# A minibinder against the helical face of a SpoIIAA-like protein

The binder covered a mostly helical surface on the SpoIIAA-like protein from Propionivibrio, where a patch of small, largely nonpolar side chains lay between glutamates on one side and arginines on the other.

Target: MSHELVWESDGVLVCYHGHLTIVEVAQVARLYQADERYDSLRYIVHDCRQCTGGSYSTEALLELAATDGVASRQNPDTRIAIVATHPDVVSLVQEYISTGMNRHEVRLFSAMDEARQWAMAESRSRRPWGLCL

Starting 78-residue minibinder: NHISEFFEIIRKLVKKAMKYKKKKKKKKKDDDDGEEEEEEFIERLAEELLELLREAPGSKNFRITKEDLMEILRLVLQ

Backbone model:
């Protein structure tokens, strides 16, 4: 039950370890949602591959989904990829997605490569400042 | 931690909506006034939430609207 939060140039990576709970997920969400960089995020990747289980109540899940729903109005085009293989974590994520509260497109993946390819995909070339330096 | 207070306000009001849902769980009588009461409850709760969020010290200037909050609350009450 631990996490690492990494800011990337256009996104956030969160890596979870151990038993996943809504309390820890909510704590992490509040950190990046309160950050001044949140409004400009293009993607958020949740890496749950090192999770050994997960548990939730329906009440806690709905509270998380509703508060994420509010936050997602700030940057609705941001993509959220969740990478999970443990059945309990997959079930949690599927129920979270089914709430329909998040403005973000949220997708579940079994592999990190596919998650990053989708989450970081752009309709245009990534040249934020060109070669002005 | 003022941003935590902002989200805590949202969490508490979502919890209030879920308690309302539990009280309306029985389906013995479908009541048209019941649907109007639920929509009135949703609107009042959304307005209460907006007022609390405006008063929250140090909160981000979130661009959430009353209609956005009502949409989320309807999903909670489904």
């Amino acid at each position: 039950m631990s996490h690492e939060l990494v800011w990337e140039s256009d996104g956030v990576l969160v890596c979870y370890h151990g038993h996943l709970t809504i309390v820890e997920v909510a704590q992490v969400a509040r950190l990046y949602q309160a950050d001044e960089r949140y409004d400009s995020l293009r993607y958020i990747v949740h890496d749950c591959r090192q999770c050994t289980g997960g548990s939730y109540s329906t009440e806690a899940l709905l509270e998380l989904a509703a508060t994420d729903g509010v936050a997602s109005r700030q940057n609705p085009d941001t993509r959220i990829a969740i990478v999970a293989t443990h059945p309990d974590v997959v079930s949690l994520v599927q129920e979270y997605i089914s709430t329909g509260m998040n403005r973000h497109e949220v997708r579940l993946f079994s592999a990190m490569d596919e998650a990053r390819q989708w989450a970081m995909a752009e309709s245009r070339s990534r040249r934020p400042w060109g070669l002005c330096l | 931690n003022h941003i935590s207070e902002f989200f805590e306000i949202i969490r508490k009001l979502v919890k209030k909506a879920m308690k309302y849902k539990k009280k309306k769980k029985k389906k013995k009588k479908d009541d048209d006034d019941g649907e109007e009461e639920e929509e009135e409850f949703i609107e009042r709760l959304a307005e209460e939430l907006l007022e609390l969020l405006r008063e929250a010290p140090g909160s981000k200037n979130f661009r959430i609207t009353k209609e956005d909050l009502m949409e989320i609350l309807r999903l909670v009450l489904q």

All structures were computed, and each outcome reflects how a prediction model rated the variant's interface, not a measurement.

Initially, the binder's first helix ran from target R30 across T67 and V70 to E59 and E63. A binder loop passed target Q74, and the third helix met target V70, R73, M101 and R103. Each variant was compared with the parent sequence, the best design at that point, and only beneficial variants were carried forward.

## K60E+R63K

K60E+R63K was predicted to be neutral. Loop position 60 had no steady target contact with either charge. Lysine at 63 added contacts with target Q74 and kept the backbone hydrogen bond, which may explain the tolerance.

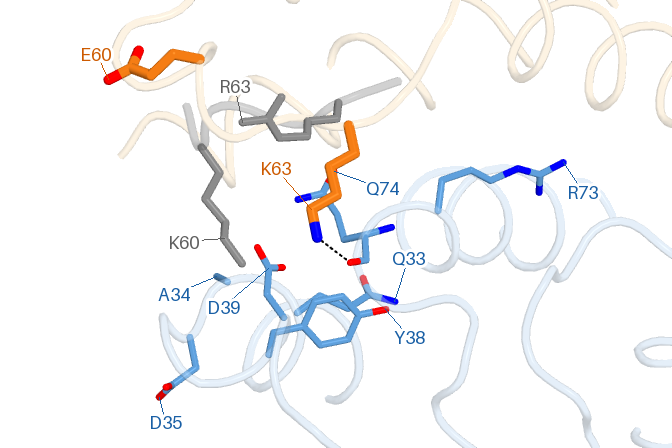
R63K and K60E are shown with target D39, R73 and Q74, with old side chains gray, new ones orange and target residues blue. Each close-up shows one of several predicted models, with close polar atoms joined by dashes; the text follows the consensus of the predictions, so the two can differ.

## I10F+V76W

I10F+V76W was deleterious in the prediction. In the first helix, F10 added target A66, while W76 in the third reached target L62 and E63. Binder F7 and V14 lost packing, however, suggesting that the larger rings displaced their neighbors.

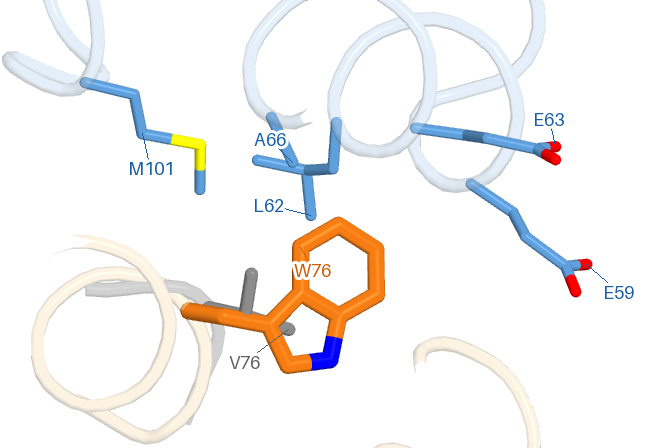
V76W is shown with target L62, E63 and M101.

## F7Q+D68Q

The model rated F7Q+D68Q deleterious. Glutamine at 7 lost the ring's packing against target Q33 and A71. In the third helix, Q68 still touched target R73 but could not replace the salt bridges to R73 and R103. Either loss could have been responsible.

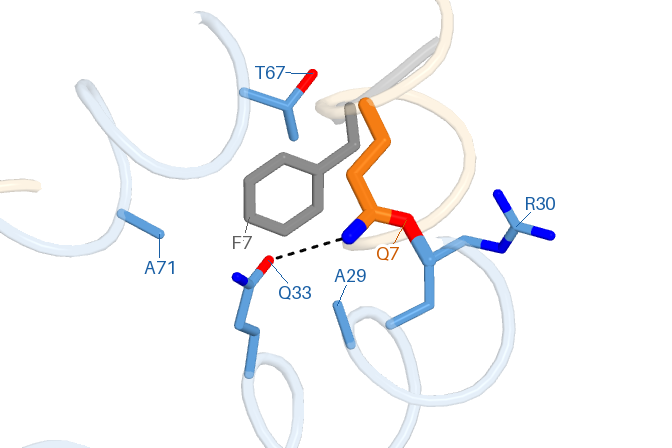
F7Q is shown with target R30, Q33, T67 and A71.

## M18F+L75Y

M18F+L75Y was predicted to be strongly deleterious. Binder M18 had rested against target E59, L62 and E63, and binder L75 against target M101. The aromatic replacements may have fitted poorly, but the complex was too uncertain to interpret.

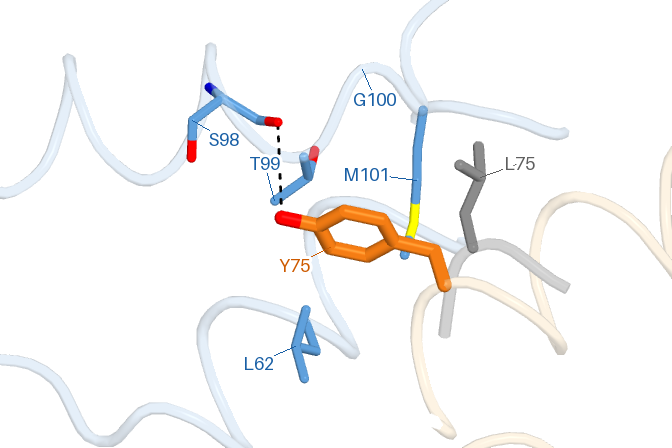
L75Y is shown with target T99, G100 and M101.

## V14H+N61T

For V14H+N61T, the prediction was strongly deleterious. Histidine in the first helix traded target A66 for L62, and nearby binder M18 lost target E59 and L62, perhaps through crowding. A new backbone hydrogen bond from loop residue T61 to target Q74 evidently did not compensate.

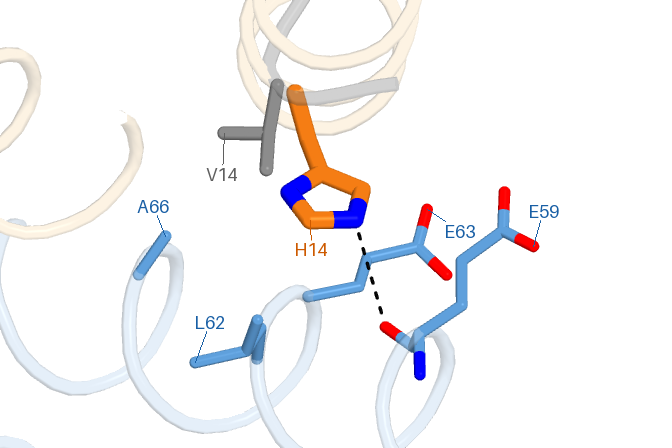
V14H is shown with target E59, L62, E63 and A66.

## V14Y+I64E

V14Y+I64E came out as strongly deleterious in the model. Tyrosine hydrogen-bonded to the backbone of target E59, but binder M18 lost its packing. In the loop, E64 bonded to target Q74 and abandoned V70 and R73, plausibly because a carboxylate suited that nonpolar contact poorly.

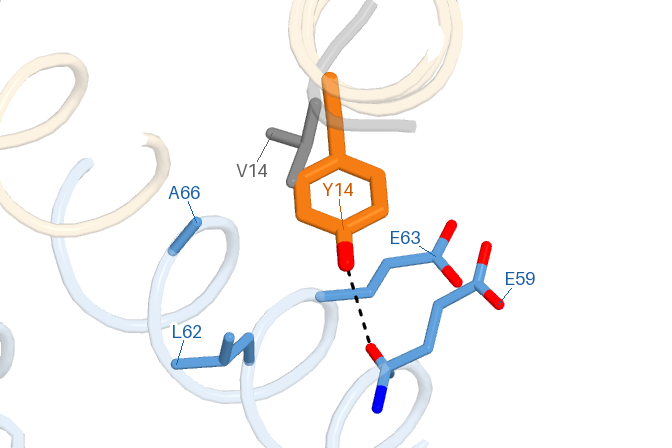
V14Y is shown with target E59, L62, E63 and A66.

## R63K+E71Q

The predicted effect of R63K+E71Q was neutral. Binder K63 preserved the backbone bond to target Q74. In the third helix, Q71 replaced salt bridges to target R73 and R103 with hydrogen bonds, so an uncharged polar partner appeared sufficient there.

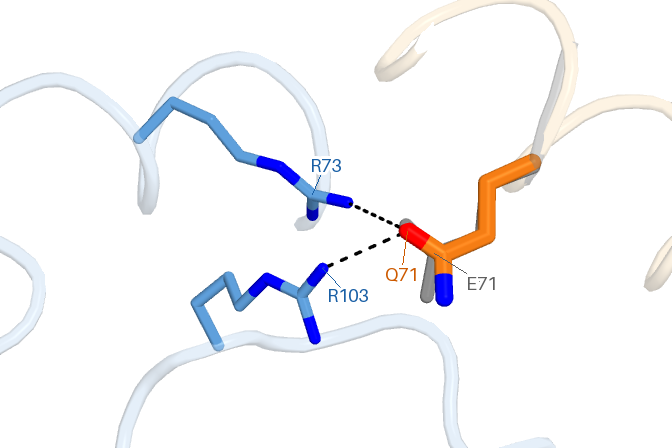
E71Q is shown with target R73 and R103.

## I10T+V14R

I10T+V14R was predicted to be beneficial and became the parent sequence. Arginine kept valine's packing against target E63 and A66 while adding salt bridges to E59 and E63. The smaller T10 retained target T67 and exchanged V70 for A66. A long, positive side chain probably suited the acidic patch, although this variant did not separate the two mutations.

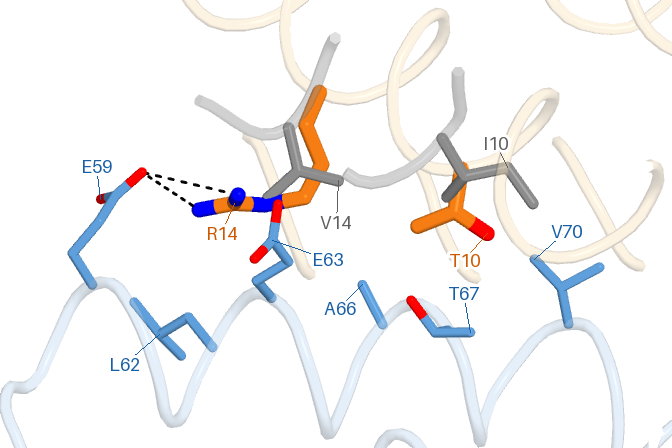
V14R and I10T are shown with target E59, E63, A66, T67 and V70.

## H2N+R63F

Against the new parent sequence, H2N+R63F was computed to be strongly deleterious. Near the binder's N terminus, H2 had only grazed the target, while loop residue R63 had held target Q74. The variant could not be placed reliably, leaving the cause unresolved.

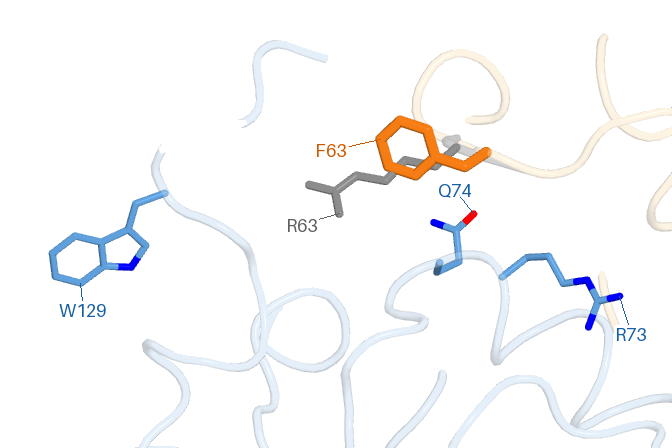
R63F is shown with target R73, Q74 and W129.

## I3N+I64N

The model found I3N+I64N strongly deleterious. Binder N3 kept target A34 but lost R30 and Q33. Binder N64 stayed against target V70 and R73 and bonded to the V70 backbone. Polar amides were probably poor substitutes for isoleucine's nonpolar surface at one or both sites.

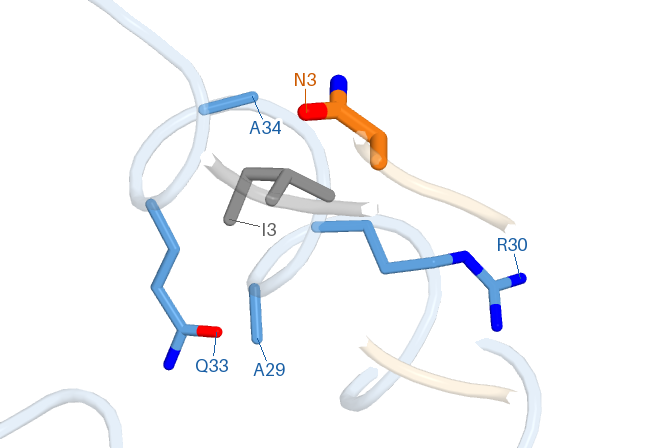
I3N is shown with target R30, Q33 and A34.

## T10V+R11Q

T10V+R11Q had a strongly deleterious predicted effect. Valine met target V70 in place of A66 and T67. Binder Q11 hydrogen-bonded to target E63, which R11 had only brushed, while binder R14 lost its bridge to that glutamate. Poorer charge pairing along the first helix may have contributed.

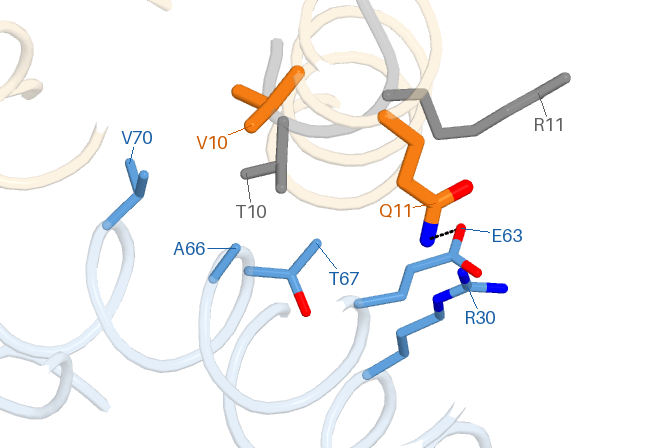
T10V and R11Q are shown with target E63, A66, T67 and V70.

## T10Y+N61T

T10Y+N61T was predicted to be strongly deleterious. Binder T10 had sat against target A66 and T67, while N61 had skimmed target Q74. Tyrosine may have been too large, as phenylalanine seemed earlier, but no dependable arrangement emerged to check this.

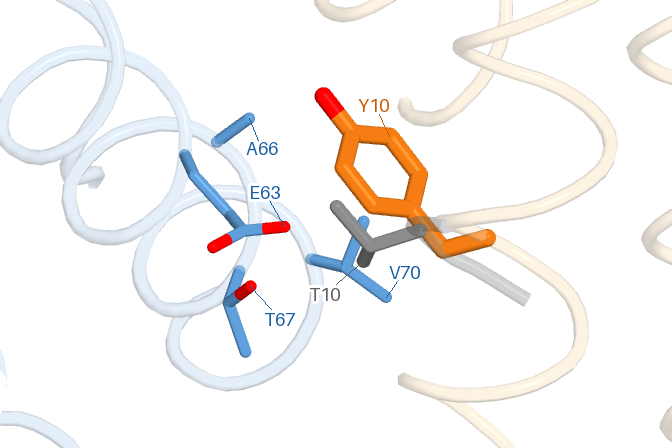
T10Y, laid onto the earlier design's pose, is shown with target E63, A66, T67 and V70.

## M18A+L75K

The prediction for M18A+L75K was strongly deleterious. Position 18 now lacked steady target contact with either side chain. Binder K75 kept target M101 and bonded to the G100 backbone, while binder I72 lost target R73. A charge beside methionine may have been costly, though an effect of A18 on the binder's fold remained possible.

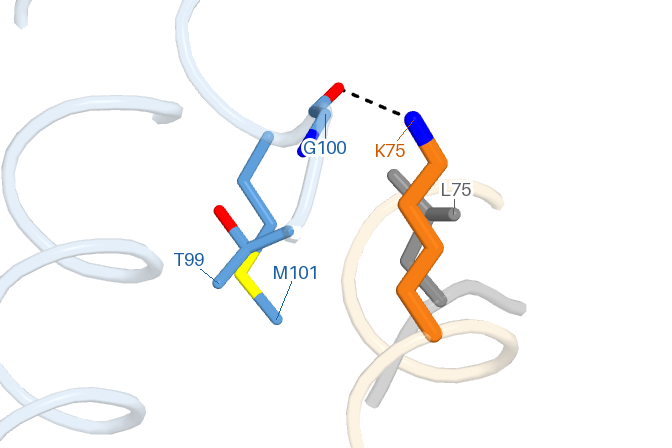
L75K is shown with target T99, G100 and M101.

## F62L+V76T

F62L+V76T was beneficial in the model, and both mutations entered the parent sequence. Before and after, binder position 62 only brushed target Q74, and position 76 target M101. Elsewhere, binder I64 gained target Q74, and binder R14 gained target L62 but lost A66 and its E63 salt bridge. These mixed shifts did not clearly explain the gain.

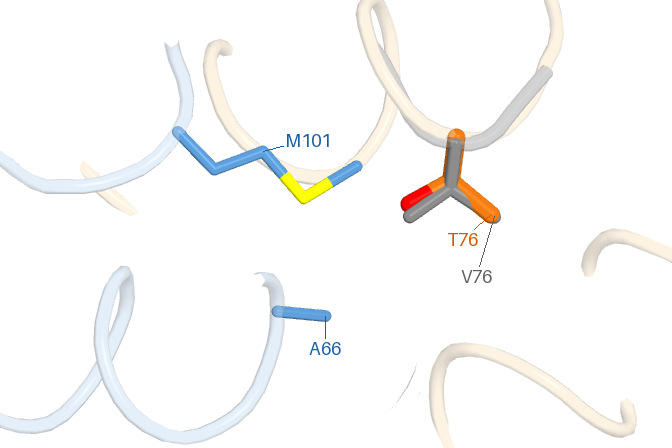
V76T is shown with target A66 and M101.

## I3M+L13M

Relative to this parent sequence, I3M+L13M was predicted to be deleterious. Binder M3 settled against target Q33 and A34, where isoleucine now made little contact, and M13 in the first helix just reached target A66. Binder F6 lost target Q74, possibly offsetting those additions.

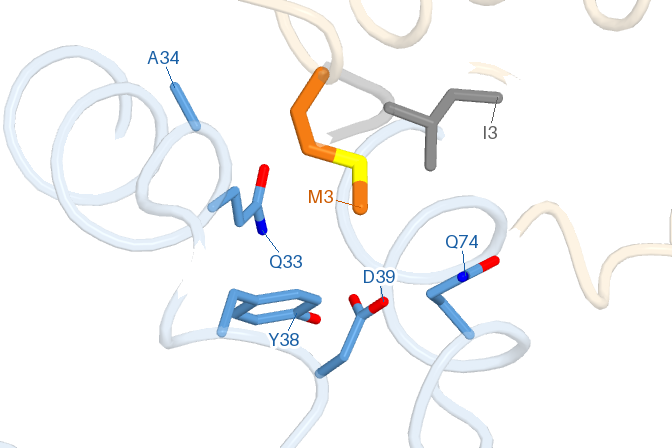
I3M is shown with target Q33, A34 and Y38.

## L62F+R63K

The model rated L62F+R63K deleterious. Both loop positions kept their contacts with target Q74, but binder R11 lost its salt bridge to target E63, and binder I64 and L69 lost packing. Since R63K had appeared in neutral variants, the restored phenylalanine was a plausible but unproven cause.

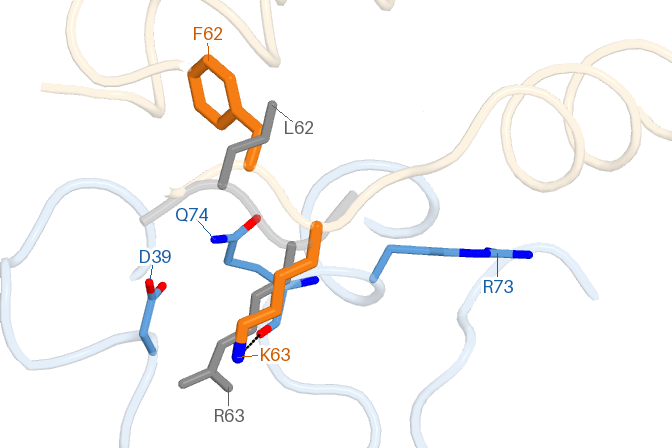
R63K and L62F are shown with target D39, R73 and Q74.

## I3M+I64V

I3M+I64V was computed to be deleterious. Binder M3 made only glancing contacts. The shorter V64 formed a backbone bond to target Q74 but no longer reached V70 or R73, suggesting that isoleucine's extra carbon was useful.

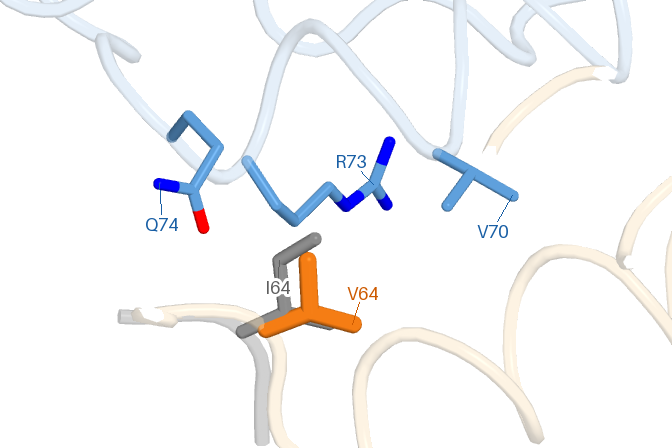
I64V is shown with target V70, R73 and Q74.

## I3M+R63K

For I3M+R63K, the predicted effect was deleterious. Methionine lay against target Q33 and A34, and lysine retained target Q74, yet binder I64, L69 and I72 each lost packing. Every variant containing I3M fared worse, although none tested it alone.

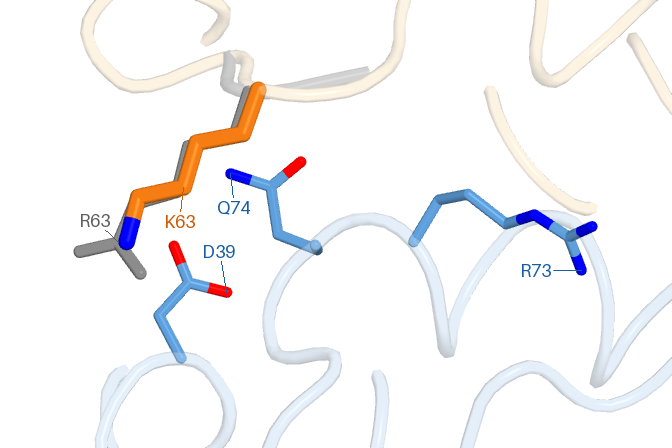
R63K is shown with target D39, R73 and Q74.

## H2K+R14V

H2K+R14V was predicted to be strongly deleterious. In this parent sequence, H2 bonded to the backbone of target Q33 and nestled against A34, D35, E36 and Y38; lysine held none of these. Valine at 14 gave up the salt bridge to target E59. Both losses plausibly mattered.

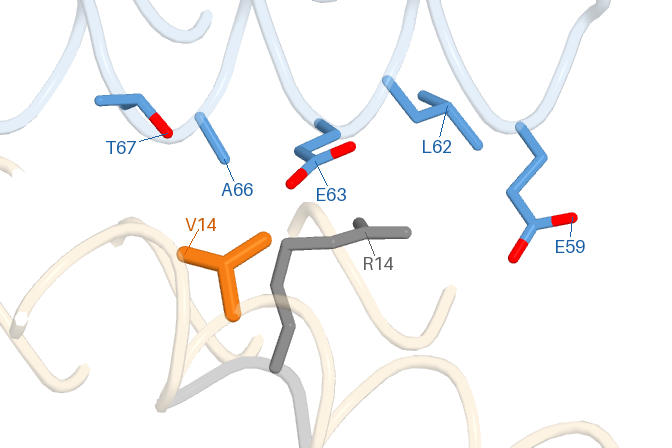
R14V is shown with target E59, L62, E63 and A66.

## The resulting design and the target's preferences

The best design carried I10T+V14R+F62L+V76T. Its interface was modelled with confidence and predicted to be far better than the starting one.

Final sequence: NHISEFFEITRKLRKKAMKYKKKKKKKKKDDDDGEEEEEEFIERLAEELLELLREAPGSKNLRITKEDLMEILRLTLQ

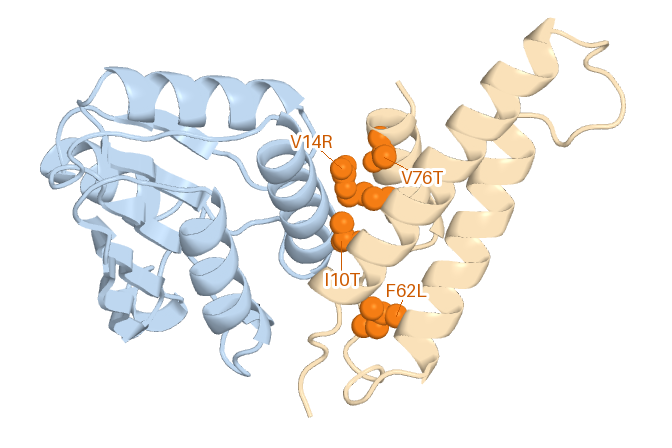
The whole final complex is shown with the target pale blue, the binder pale orange and side chains that differ from the start as orange spheres.

Because mutations came in pairs, preferences at single positions remained inferences. Along the binder's first helix, the predictions favored arginines at 11 and 14 facing target E63 and E59, a small threonine at 10 against target A66 and T67, and phenylalanine at 7 against target R30. Binder H2 and the unvaried F6 covered the region around target Y38.

In the loop and third helix, they favored backbone hydrogen bonds to target Q74, aliphatic side chains at 64, 69, 72 and 75 over target V70 and M101, and aspartate at 68 facing target R73 and R103. Binder position 71 appeared to accept glutamate or glutamine, and leucine at 62 with threonine at 76 suited the margins.

The predictions argued against rings at binder positions 10 and 14, polar or shorter residues at 64, and lysine or tyrosine at 75. New hydrogen bonds repeatedly appeared in deleterious variants, so the modelled interface seemed to depend more on preserving close packing and matched charges.